Nanobody design against a Pseudomonas thioredoxin domain-containing protein

The binder covered a surface of this Pseudomonas thioredoxin domain-containing protein where a loop bearing a tryptophan and a glutamate lies beside a helix and the end of a strand. All structures and binding outcomes described here were computed, and none was measured.

Target sequence: MGLINTVIDDADAYRRALQTPRTVFMLFVSPQCPACGAAKPLFSKVASRYRRQAALYVLDTSQTPRHPEVTGTPTLLILKNGRLLEKLKGFGPWETQEQTLKKTFERHTRGVPTKRARPR

Starting nanobody sequence: QVKLEESGGGLVQAGGSLRLSCAASGRTFIDYGMGWFRQTPGKERELVAAIAARSGKTHYADSVKGRFTISRDNAKSTVYLQMNSLKPEDTAVYYCAARLPGEIDAYWGPGTQVTVSS

A model of the two together, with the target as the first chain:
């Protein structure tokens, strides 16, 4: 069972996801994005380890309200309390993408409890 | 800027070995990071192995570590994938890709079929 959200189906839900006090990782992808083919599965693999520490999204730009910081895909946004903490346009060279993602998750989840949180 | 052509695919029995080659045409091959990806029908293309442009640093998907080896010959503008201990789940179309550091998009070869029979 994956806890990575792939659909946000109204503007109010989207606004709430962007403004949550939790740390949020949103990967934006699109159908005609060759680089997304590598980025999406890698993000999902790395992100799954942090599902209790952060809200995780993989969002299709054709089916998600526009975000002014997303001008291409793949783009990863990291947010907390409605504030954009970091933006990655792609994950860099292939040989270091996994390490880049792991370091990015560690950077933004440091000090966040890993104790069992109740999914809602 | 760069054209890629894979070769060396085919049918092989489980436990066997196969070596894929990817010839690059164009200038400045040494500046490109190179990768091998694979795709089965109905699934997303996945990274199998990558090798850095200058440092030669390598990376492998967990499913192939210890079995596959990526290498490059800059003099021949060629990248290789040595595939040992092949399994039926390695069956896929294998794609060579080349990408400049700092760029998001890559150049792709047309792909070569690898079929591993049990």
């Amino acid at each position: 069972m994956g806890l990575i959200n792939t659909v946000i189906d109204d503007a109010d839900a989207y606004r709430r996801a962007l403004q949550t006090p939790r740390t949020v990782f949103m990967l934006f992808v699109s159908p005609q994005c060759p680089a997304c083919g590598a980025a999406k599965p890698l993000f999902s693999k790395v992100a799954s380890r942090y599902r209790r520490q952060a809200a995780l999204y993989v969002l299709d730009t054709s089916q998600t309200p526009r975000h002014p910081e997303v001008t291409g895909t793949p783009t990863l946004l990291i947010l907390k309390n409605g504030r954009l903490l970091e933006k990655l346009k792609g994950f860099g060279p292939w040989e270091t993408q996994e390490q880049t993602l792991k370091k990015t998750f560690e950077r933004h989840t440091r000090g966040v409890p890993t104790k069992r949180a109740r999914p809602r | 800027q760069v054209k890629l052509e894979e070769s060396g695919g085919g049918l092989v029995q489980a436990g066997g070995s196969l070596r894929l080659s990817c010839a690059a045409s164009g200038r400045t091959f040494i500046d490109y990071g190179m990768g091998w990806f694979r795709q089965t029908p109905g699934k997303e293309r996945e990274l199998v192995a990558a090798i850095a442009a200058r440092s030669g640093k390598t990376h492998y998907a967990d499913s192939v570590k210890g079995r596959f080896t990526i290498s490059r010959d800059n003099a021949k503008s060629t990248v290789y994938l040595q595939m040992n201990s092949l399994k039926p789940e390695d069956t896929a179309v294998y794609y060579c890709a080349a990408r400049l550091p700092g760029e998001i998009d890559a150049y792709w070869g047309p792909g070569t079929q690898v079929t591993v029979s049990s």

Residues are numbered sequentially along each chain, without an antibody numbering scheme. At the start, the target's Trp94 lay against the binder's Phe37, Ala50, Ala97, Arg99 and Ala106, while the target's Glu95 met CDR2, the second binding loop. Two framework residues of the binder, Glu44 and Asp62, formed salt bridges with the target's Lys40 and Lys45. In each trial a script edited the parent, meaning the best design so far. Edited residues always belong to the binder.

Trial 1. Alanine 52 to glycine was paired with glutamate 103 to valine. Ala52 had rested against the target's Glu95, and Glu103 in CDR3 had no lasting contact. Predicted affinity rose, and this design became the parent. Gly52 only grazed Glu95, Val103 made no stable contact, and the binder's Asp62 drew near the target's like-charged Glu98. These contacts do not explain the gain, though shedding a negative charge may have suited an acidic patch.

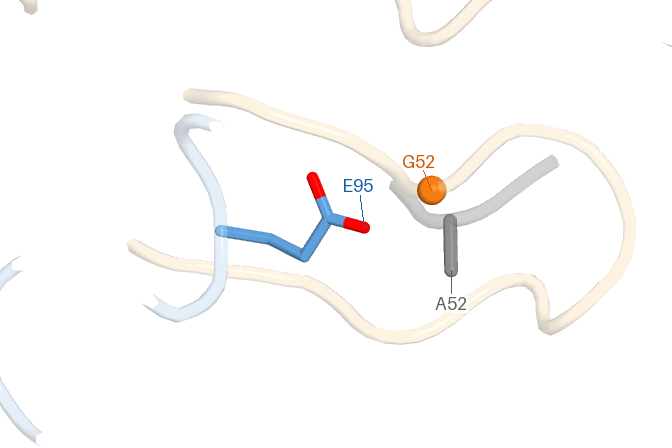
Alanine 52 to glycine beside the target's Glu95, with the old side chain in gray, the new in orange and target residues in blue. The close-ups each come from a single predicted structure, whose polar contacts are dashed; a bond that most other predictions lack is treated as absent in the text.

Trial 2. The edits were lysine 57 to arginine and arginine 99 to glutamine. Lys57 had lain along the target's Glu95 and Thr96, while Arg99 had pressed on Trp94 and hydrogen-bonded to the backbone of Gly92. The variant was predicted to be about equivalent to the parent, which was retained. Arg57 preserved both the contacts and the positive charge of lysine. Gln99 stayed on Trp94 but lost the hydrogen bond, suggesting that this bond was dispensable here.

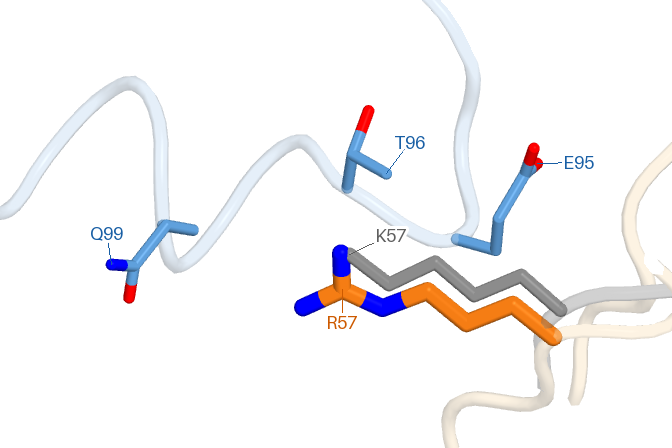
Lysine 57 to arginine, with the target's Glu95, Thr96 and Gln99.

Trial 3. Glycine 52 to histidine came with lysine 57 to glycine. Gly52 had skimmed the target's Glu95, and Lys57 had covered Glu95 and Thr96. The pair seemed to hurt predicted binding badly and was discarded. No reliable bound arrangement emerged. A histidine ring may have crowded Glu95, or removing lysine may have cost both packing and a favorable charge.

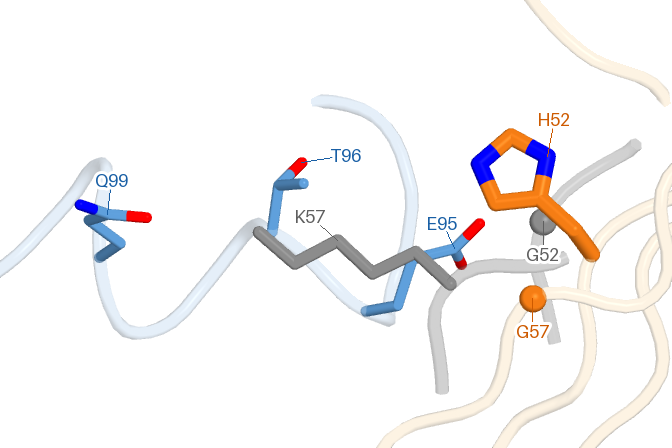
Lysine 57 to glycine and glycine 52 to histidine, with the target's Glu95, Thr96 and Gln99.

Trial 4. This trial changed methionine 34 to isoleucine and alanine 97 to phenylalanine. Met34 in CDR1 had only brushed the target's Trp94, whereas Ala97 had sat directly against it. Predicted affinity fell sharply, so the parent stayed. The variant could not be placed on the target with confidence. Phenylalanine plausibly filled space that the tryptophan needed, although the edit at 34 could also have contributed.

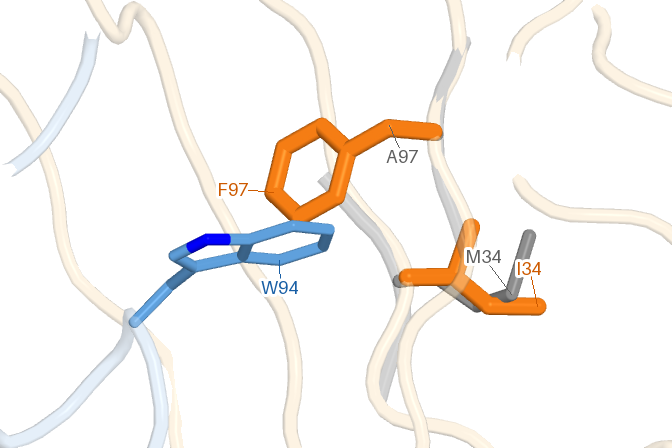
Alanine 97 to phenylalanine and methionine 34 to isoleucine, overlaid on the parent's pose with the target's Trp94.

Trial 5. Glycine 33 to serine was combined with glycine 35 to aspartate. Both glycines had been in slight contact with the target's Trp94. The variant was modelled as far worse than the parent and was set aside. Its position on the target was uncertain. Glycine leaves room that any other residue would reduce, and aspartate may also have buried an unpaired charge beside the aromatic ring.

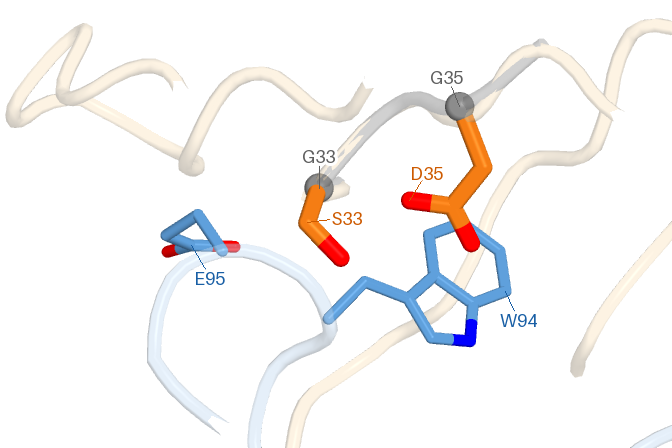
Glycine 33 to serine and glycine 35 to aspartate, overlaid on the parent's pose with the target's Trp94 and Glu95.

Trial 6. Three edits came together: isoleucine 51 to leucine, arginine 99 to glutamine and alanine 106 to valine. Ile51 had grazed the target's Glu95. Arg99 and Ala106 had both met Trp94, with Arg99 also bonding to the Gly92 backbone. The set appeared to hurt predicted binding and was not kept. Leu51 still grazed Glu95, and Gln99 and Val106 remained on Trp94. The Gly92 hydrogen bond disappeared, but it had done so without evident cost in trial 2, so the contacts leave this decline unexplained.

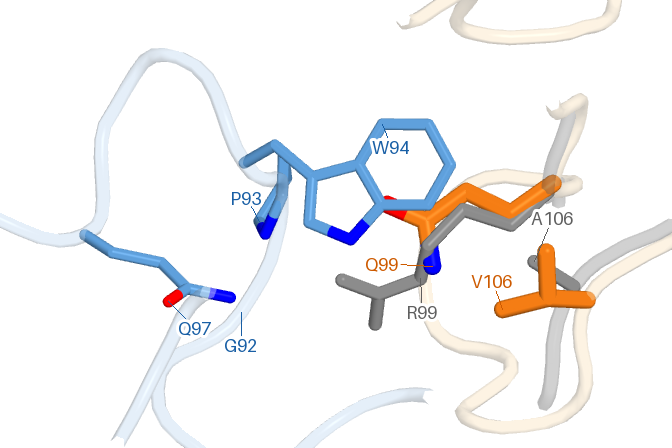
Arginine 99 to glutamine and alanine 106 to valine, with the target's Gly92, Pro93, Trp94 and Gln97.

Trial 7. Methionine 34 to alanine accompanied isoleucine 104 to leucine. Met34 had been at the fringe of the target's Trp94, and Ile104 had leaned on Lys89. Predicted affinity was roughly flat, and the parent stood. Ala34 still brushed Trp94, while Leu104 traded Lys89 for light contacts with the target's Ala35, Thr73 and Pro74. The binder's Glu44 stopped packing against Lys40, and its Asp62 moved away from Glu98. Small losses and gains may have cancelled.

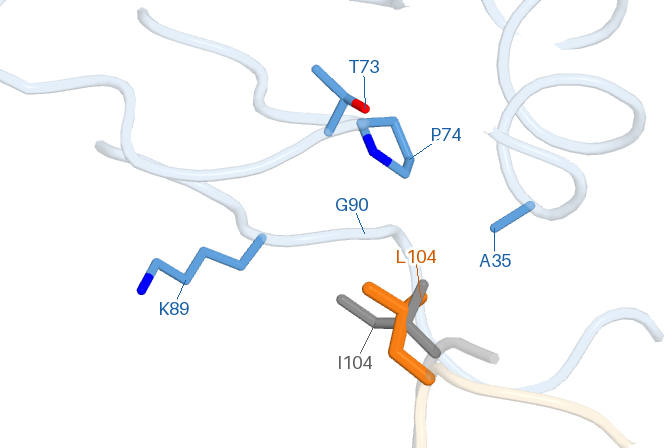
Isoleucine 104 to leucine, with the target's Ala35, Thr73, Pro74, Lys89 and Gly90.

Trial 8. The edits were glycine 35 to leucine, alanine 50 to proline and isoleucine 51 to valine. Ala50 had sat against the target's Trp94 and Glu95, while Gly35 had lightly touched the former and Ile51 the latter. The variant was predicted to be much worse than the parent and was dropped. No dependable complex was obtained. Leucine could have obstructed Trp94, and proline, which lacks a backbone hydrogen-bond donor, could have disturbed the strand leading into CDR2.

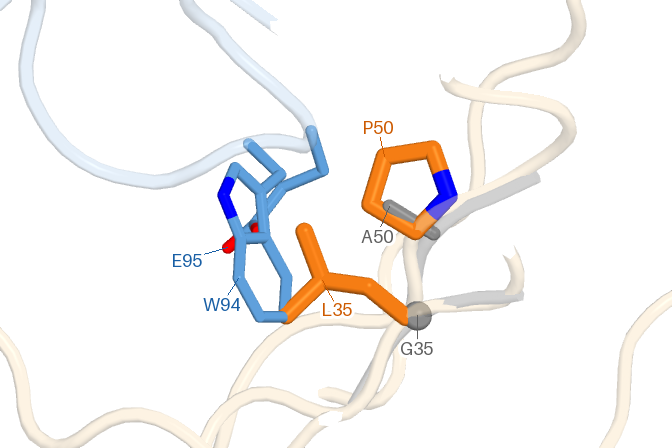
Alanine 50 to proline and glycine 35 to leucine, overlaid on the parent's pose with the target's Trp94 and Glu95.

Trial 9. Methionine 34 to isoleucine returned, now with alanine 97 to methionine. In the parent, Met34 had skimmed the target's Trp94 and Ala97 had supported it. These edits seemed to damage predicted binding severely, and neither was kept. The binding geometry was unresolved. Even a flexible side chain may have been too large at 97, but because trial 4 also contained Ile34, the two explanations remained entangled.

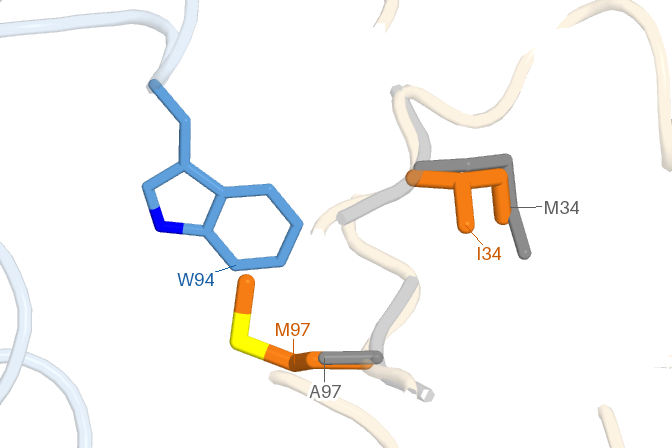
Alanine 97 to methionine and methionine 34 to isoleucine, overlaid on the parent's pose with the target's Trp94.

Trial 10. This trial changed threonine 58 to arginine and alanine 98 to serine. Thr58 had made marginal contact with the target's Glu95, as had Ala98 with Trp94. Predicted affinity held about level, leaving the parent in place. Ser98 still grazed Trp94, and Arg58 found no steady partner, so its charge probably added little. As in trial 7, the binder's Glu44 no longer packed against Lys40, and its Asp62 parted from Glu98.

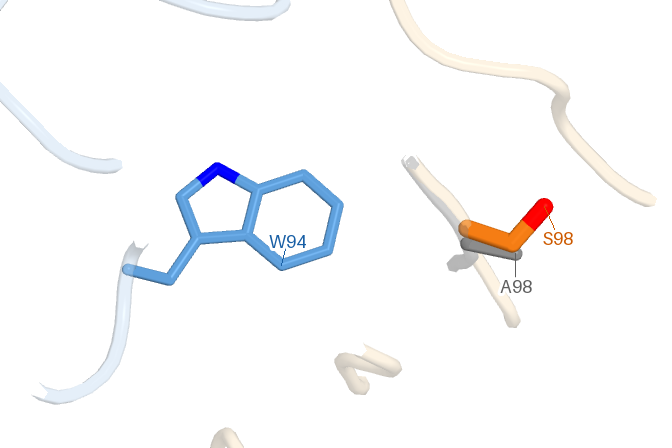
Alanine 98 to serine, with the target's Trp94.

Trial 11. Methionine 34 to alanine was paired with glycine 35 to isoleucine. Both original residues had lightly touched the target's Trp94. Against the parent, the variant was computed to be far worse, and it was discarded. It had no convincing placement on the target. Since Ala34 had been tolerated in trial 7, the likelier cause was the branched Ile35 intruding on the tryptophan's space.

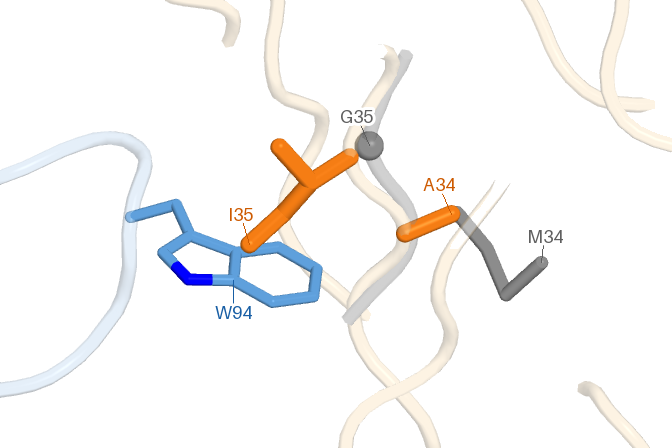
Glycine 35 to isoleucine and methionine 34 to alanine, overlaid on the parent's pose with the target's Trp94.

Trial 12. Threonine 58 to lysine came with alanine 97 to isoleucine. Thr58 had brushed the target's Glu95, and Ala97 had lain against Trp94. The pair appeared to harm predicted binding greatly, so the parent remained. Its bound arrangement was unreliable. Position 58 had accepted a long, positive side chain in trial 10, which pointed toward excess bulk at 97, this time without Ile34 present.

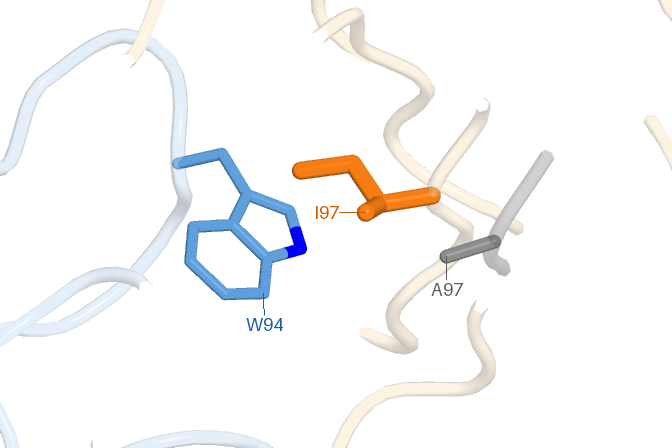
Alanine 97 to isoleucine, with the target's Trp94.

Trial 13. The edits were glycine 33 to serine and methionine 34 to phenylalanine, both at positions that had grazed the target's Trp94. Predicted affinity went down, and the variant was not kept. Both new residues still grazed Trp94, and Ser33 also reached Glu95. These light contacts offer no clear cause, though added bulk may have strained CDR1. Because a binding pose survived with Ser33, Asp35 was probably the larger problem in trial 5.

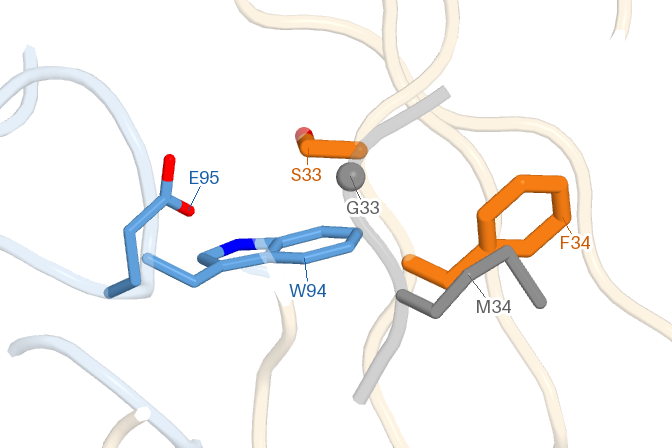
Glycine 33 to serine and methionine 34 to phenylalanine, with the target's Trp94 and Glu95.

Trial 14. Arginine 99 to glutamine, isoleucine 104 to leucine and alanine 106 to valine were combined in CDR3. Arg99 had contacted the target's Trp94 and the Gly92 backbone, Ile104 had met Lys89, and Ala106 had met Trp94. The variant was predicted to be better than the parent and replaced it. Gln99 now lay against Pro93 and Trp94 and hydrogen-bonded to the Trp94 backbone. Leu104 covered Pro74 and Lys89, and Val106 reached the target's Pro34 and Ala35 as well as Trp94. In the framework, Trp108 bonded to the Pro34 backbone and met Gly37, Glu44 met Pro41, and Asp62 lost both its Lys45 salt bridge and its proximity to Glu98. Each edit had appeared earlier without a gain, so together they may have let the binder settle more closely against the helix.

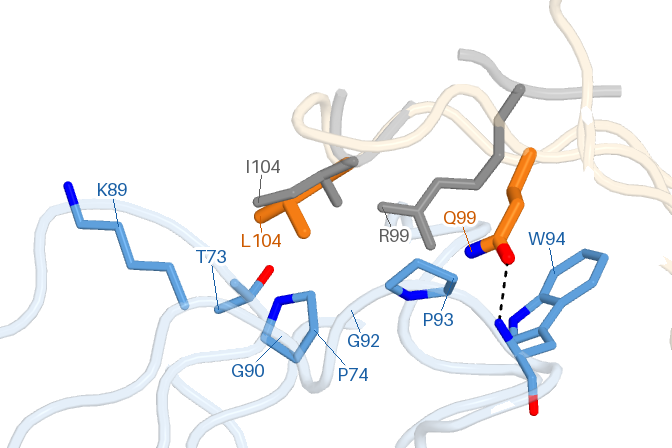
Arginine 99 to glutamine and isoleucine 104 to leucine, with the target's Thr73, Pro74, Lys89, Gly90, Gly92, Pro93 and Trp94.

Trial 15. Serine 55 to threonine accompanied leucine 100 to glycine. Ser55 had skimmed the target's Glu95, and Leu100 had no consistent contact. The pair seemed to help predicted binding, giving a new parent. Neither new residue touched the target steadily, but the binder's Gln99 gained a hydrogen bond to the Gly92 backbone, and Val103 settled onto Gly92 and Pro93. Glycine permits backbone angles that leucine disfavors, so it may have helped CDR3 fit the target loop.

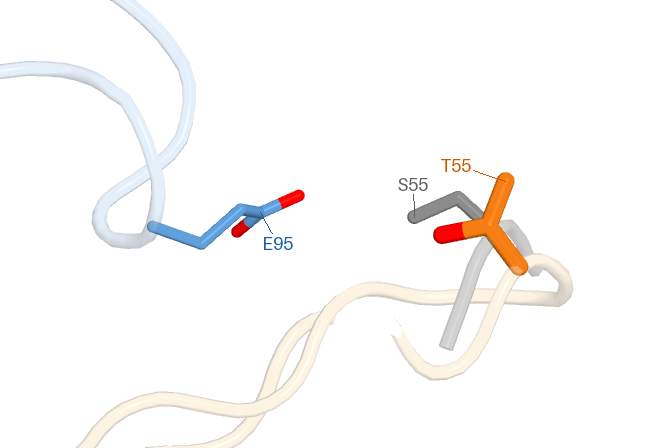
Serine 55 to threonine, with the target's Glu95.

Trial 16. This trial changed methionine 34 to proline, isoleucine 51 to leucine and threonine 55 to serine. Met34 had brushed the target's Trp94, Ile51 had brushed Glu95, and Thr55 had no lasting contact. Predicted affinity was essentially unchanged, and the parent was retained. Pro34 and Leu51 kept those faint contacts, and Ser55 grazed Glu95 again. Reversing the edit at 55 without apparent cost hinted that Gly100 had mattered more in trial 15.

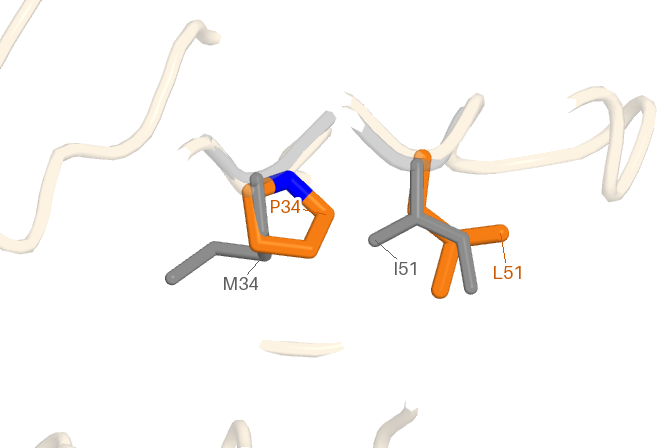
Methionine 34 to proline and isoleucine 51 to leucine, with no target residue near enough to be drawn.

Trial 17. Glycine 35 to arginine was combined with alanine 97 to tyrosine. Gly35 had bordered the target's Trp94, and Ala97 had rested against it. The variant was modelled as much worse than the parent and was dropped. No trustworthy complex emerged. Both edits probably crowded the tryptophan, consistent with every earlier enlargement at either position.

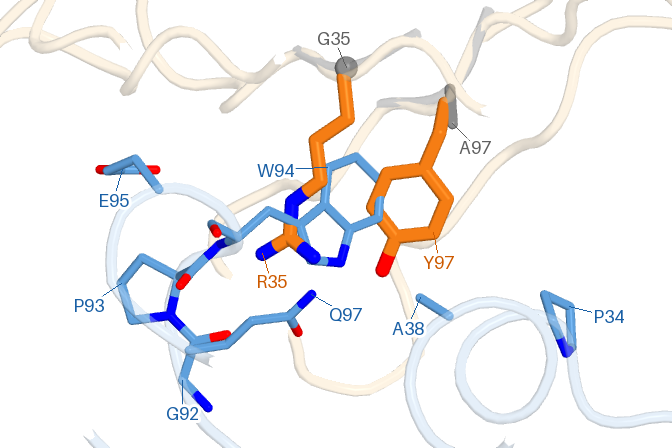
Glycine 35 to arginine and alanine 97 to tyrosine, overlaid on the parent's pose with the target's Pro34, Ala38, Gly92, Pro93, Trp94, Glu95 and Gln97.

Trial 18. The edits were glycine 33 to asparagine, alanine 50 to arginine and histidine 59 to phenylalanine. Gly33 had grazed the target's Trp94, Ala50 had met Trp94 and Glu95, and His59 had lain against Glu95. The set seemed to hurt predicted binding severely and was not kept. The variant could not be positioned reliably. Arginine may have been too long for Ala50's niche despite the nearby negative charge, and phenylalanine removed a polar neighbor of Glu95, but no edit was isolated.

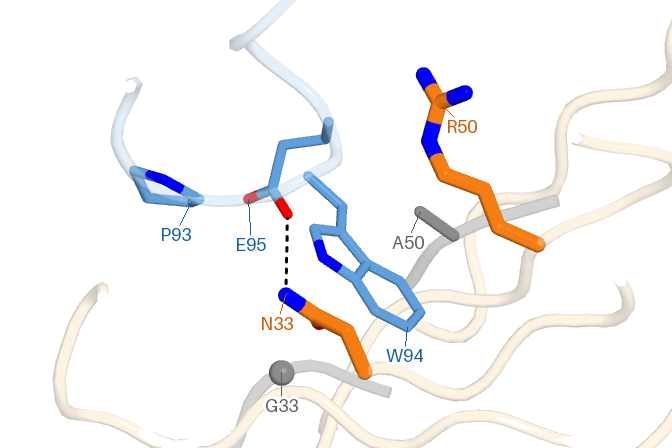
Alanine 50 to arginine and glycine 33 to asparagine, with the target's Pro93, Trp94 and Glu95.

The best design overall came from trial 15. It carried Gly52, Thr55, Gln99, Gly100, Val103, Leu104 and Val106, and was predicted to bind far better than the starting nanobody, with a confidently modelled interface.

Final nanobody sequence: QVKLEESGGGLVQAGGSLRLSCAASGRTFIDYGMGWFRQTPGKERELVAAIGARTGKTHYADSVKGRFTISRDNAKSTVYLQMNSLKPEDTAVYYCAAQGPGVLDVYWGPGTQVTVSS

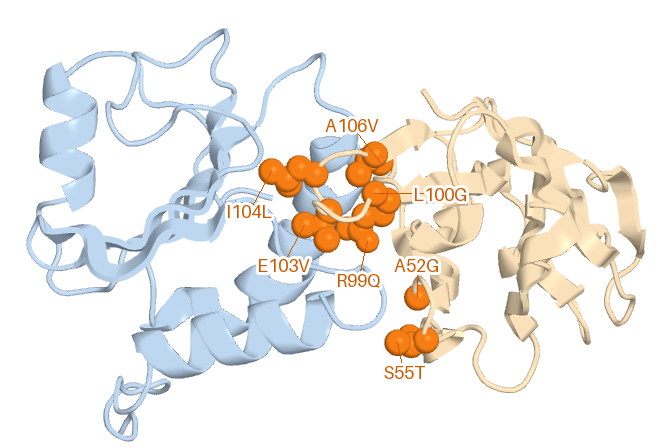
The whole final complex, with the target in pale blue, the binder in pale orange and side chains that differ from the start as orange spheres.

For this target, the predictions favor above all a roomy, mostly nonpolar pocket for Trp94. The binder's Phe37, Leu47 and Val106 supplied hydrophobic walls, while Gly33, Gly35, Ala50 and Ala97 appeared to leave the necessary space. Beside it, the target's Glu95 was met by Lys57 and His59, and a long, positive side chain at 57 looked suitable.

Around that pocket, the predictions favor a close-fitting CDR3. Gln99 offered hydrogen bonds to the target's Gly92 and Trp94 backbone, with flexible Gly100 next to it. Medium-sized hydrophobic residues at 103, 104 and 106 covered the target's Pro93, Pro74 and Pro34, respectively, and framework Trp108 lay against the helix. These features are best treated as a set, since none was tested alone.

The binder's positions 34, 51, 55, 58 and 98 accepted some substitutions, and its starting salt bridges appeared dispensable. What the predictions most clearly advise against is added bulk around Trp94: every variant that replaced Gly35, Ala50 or Ala97 was computed to be far worse, whether the new side chain was hydrophobic or charged.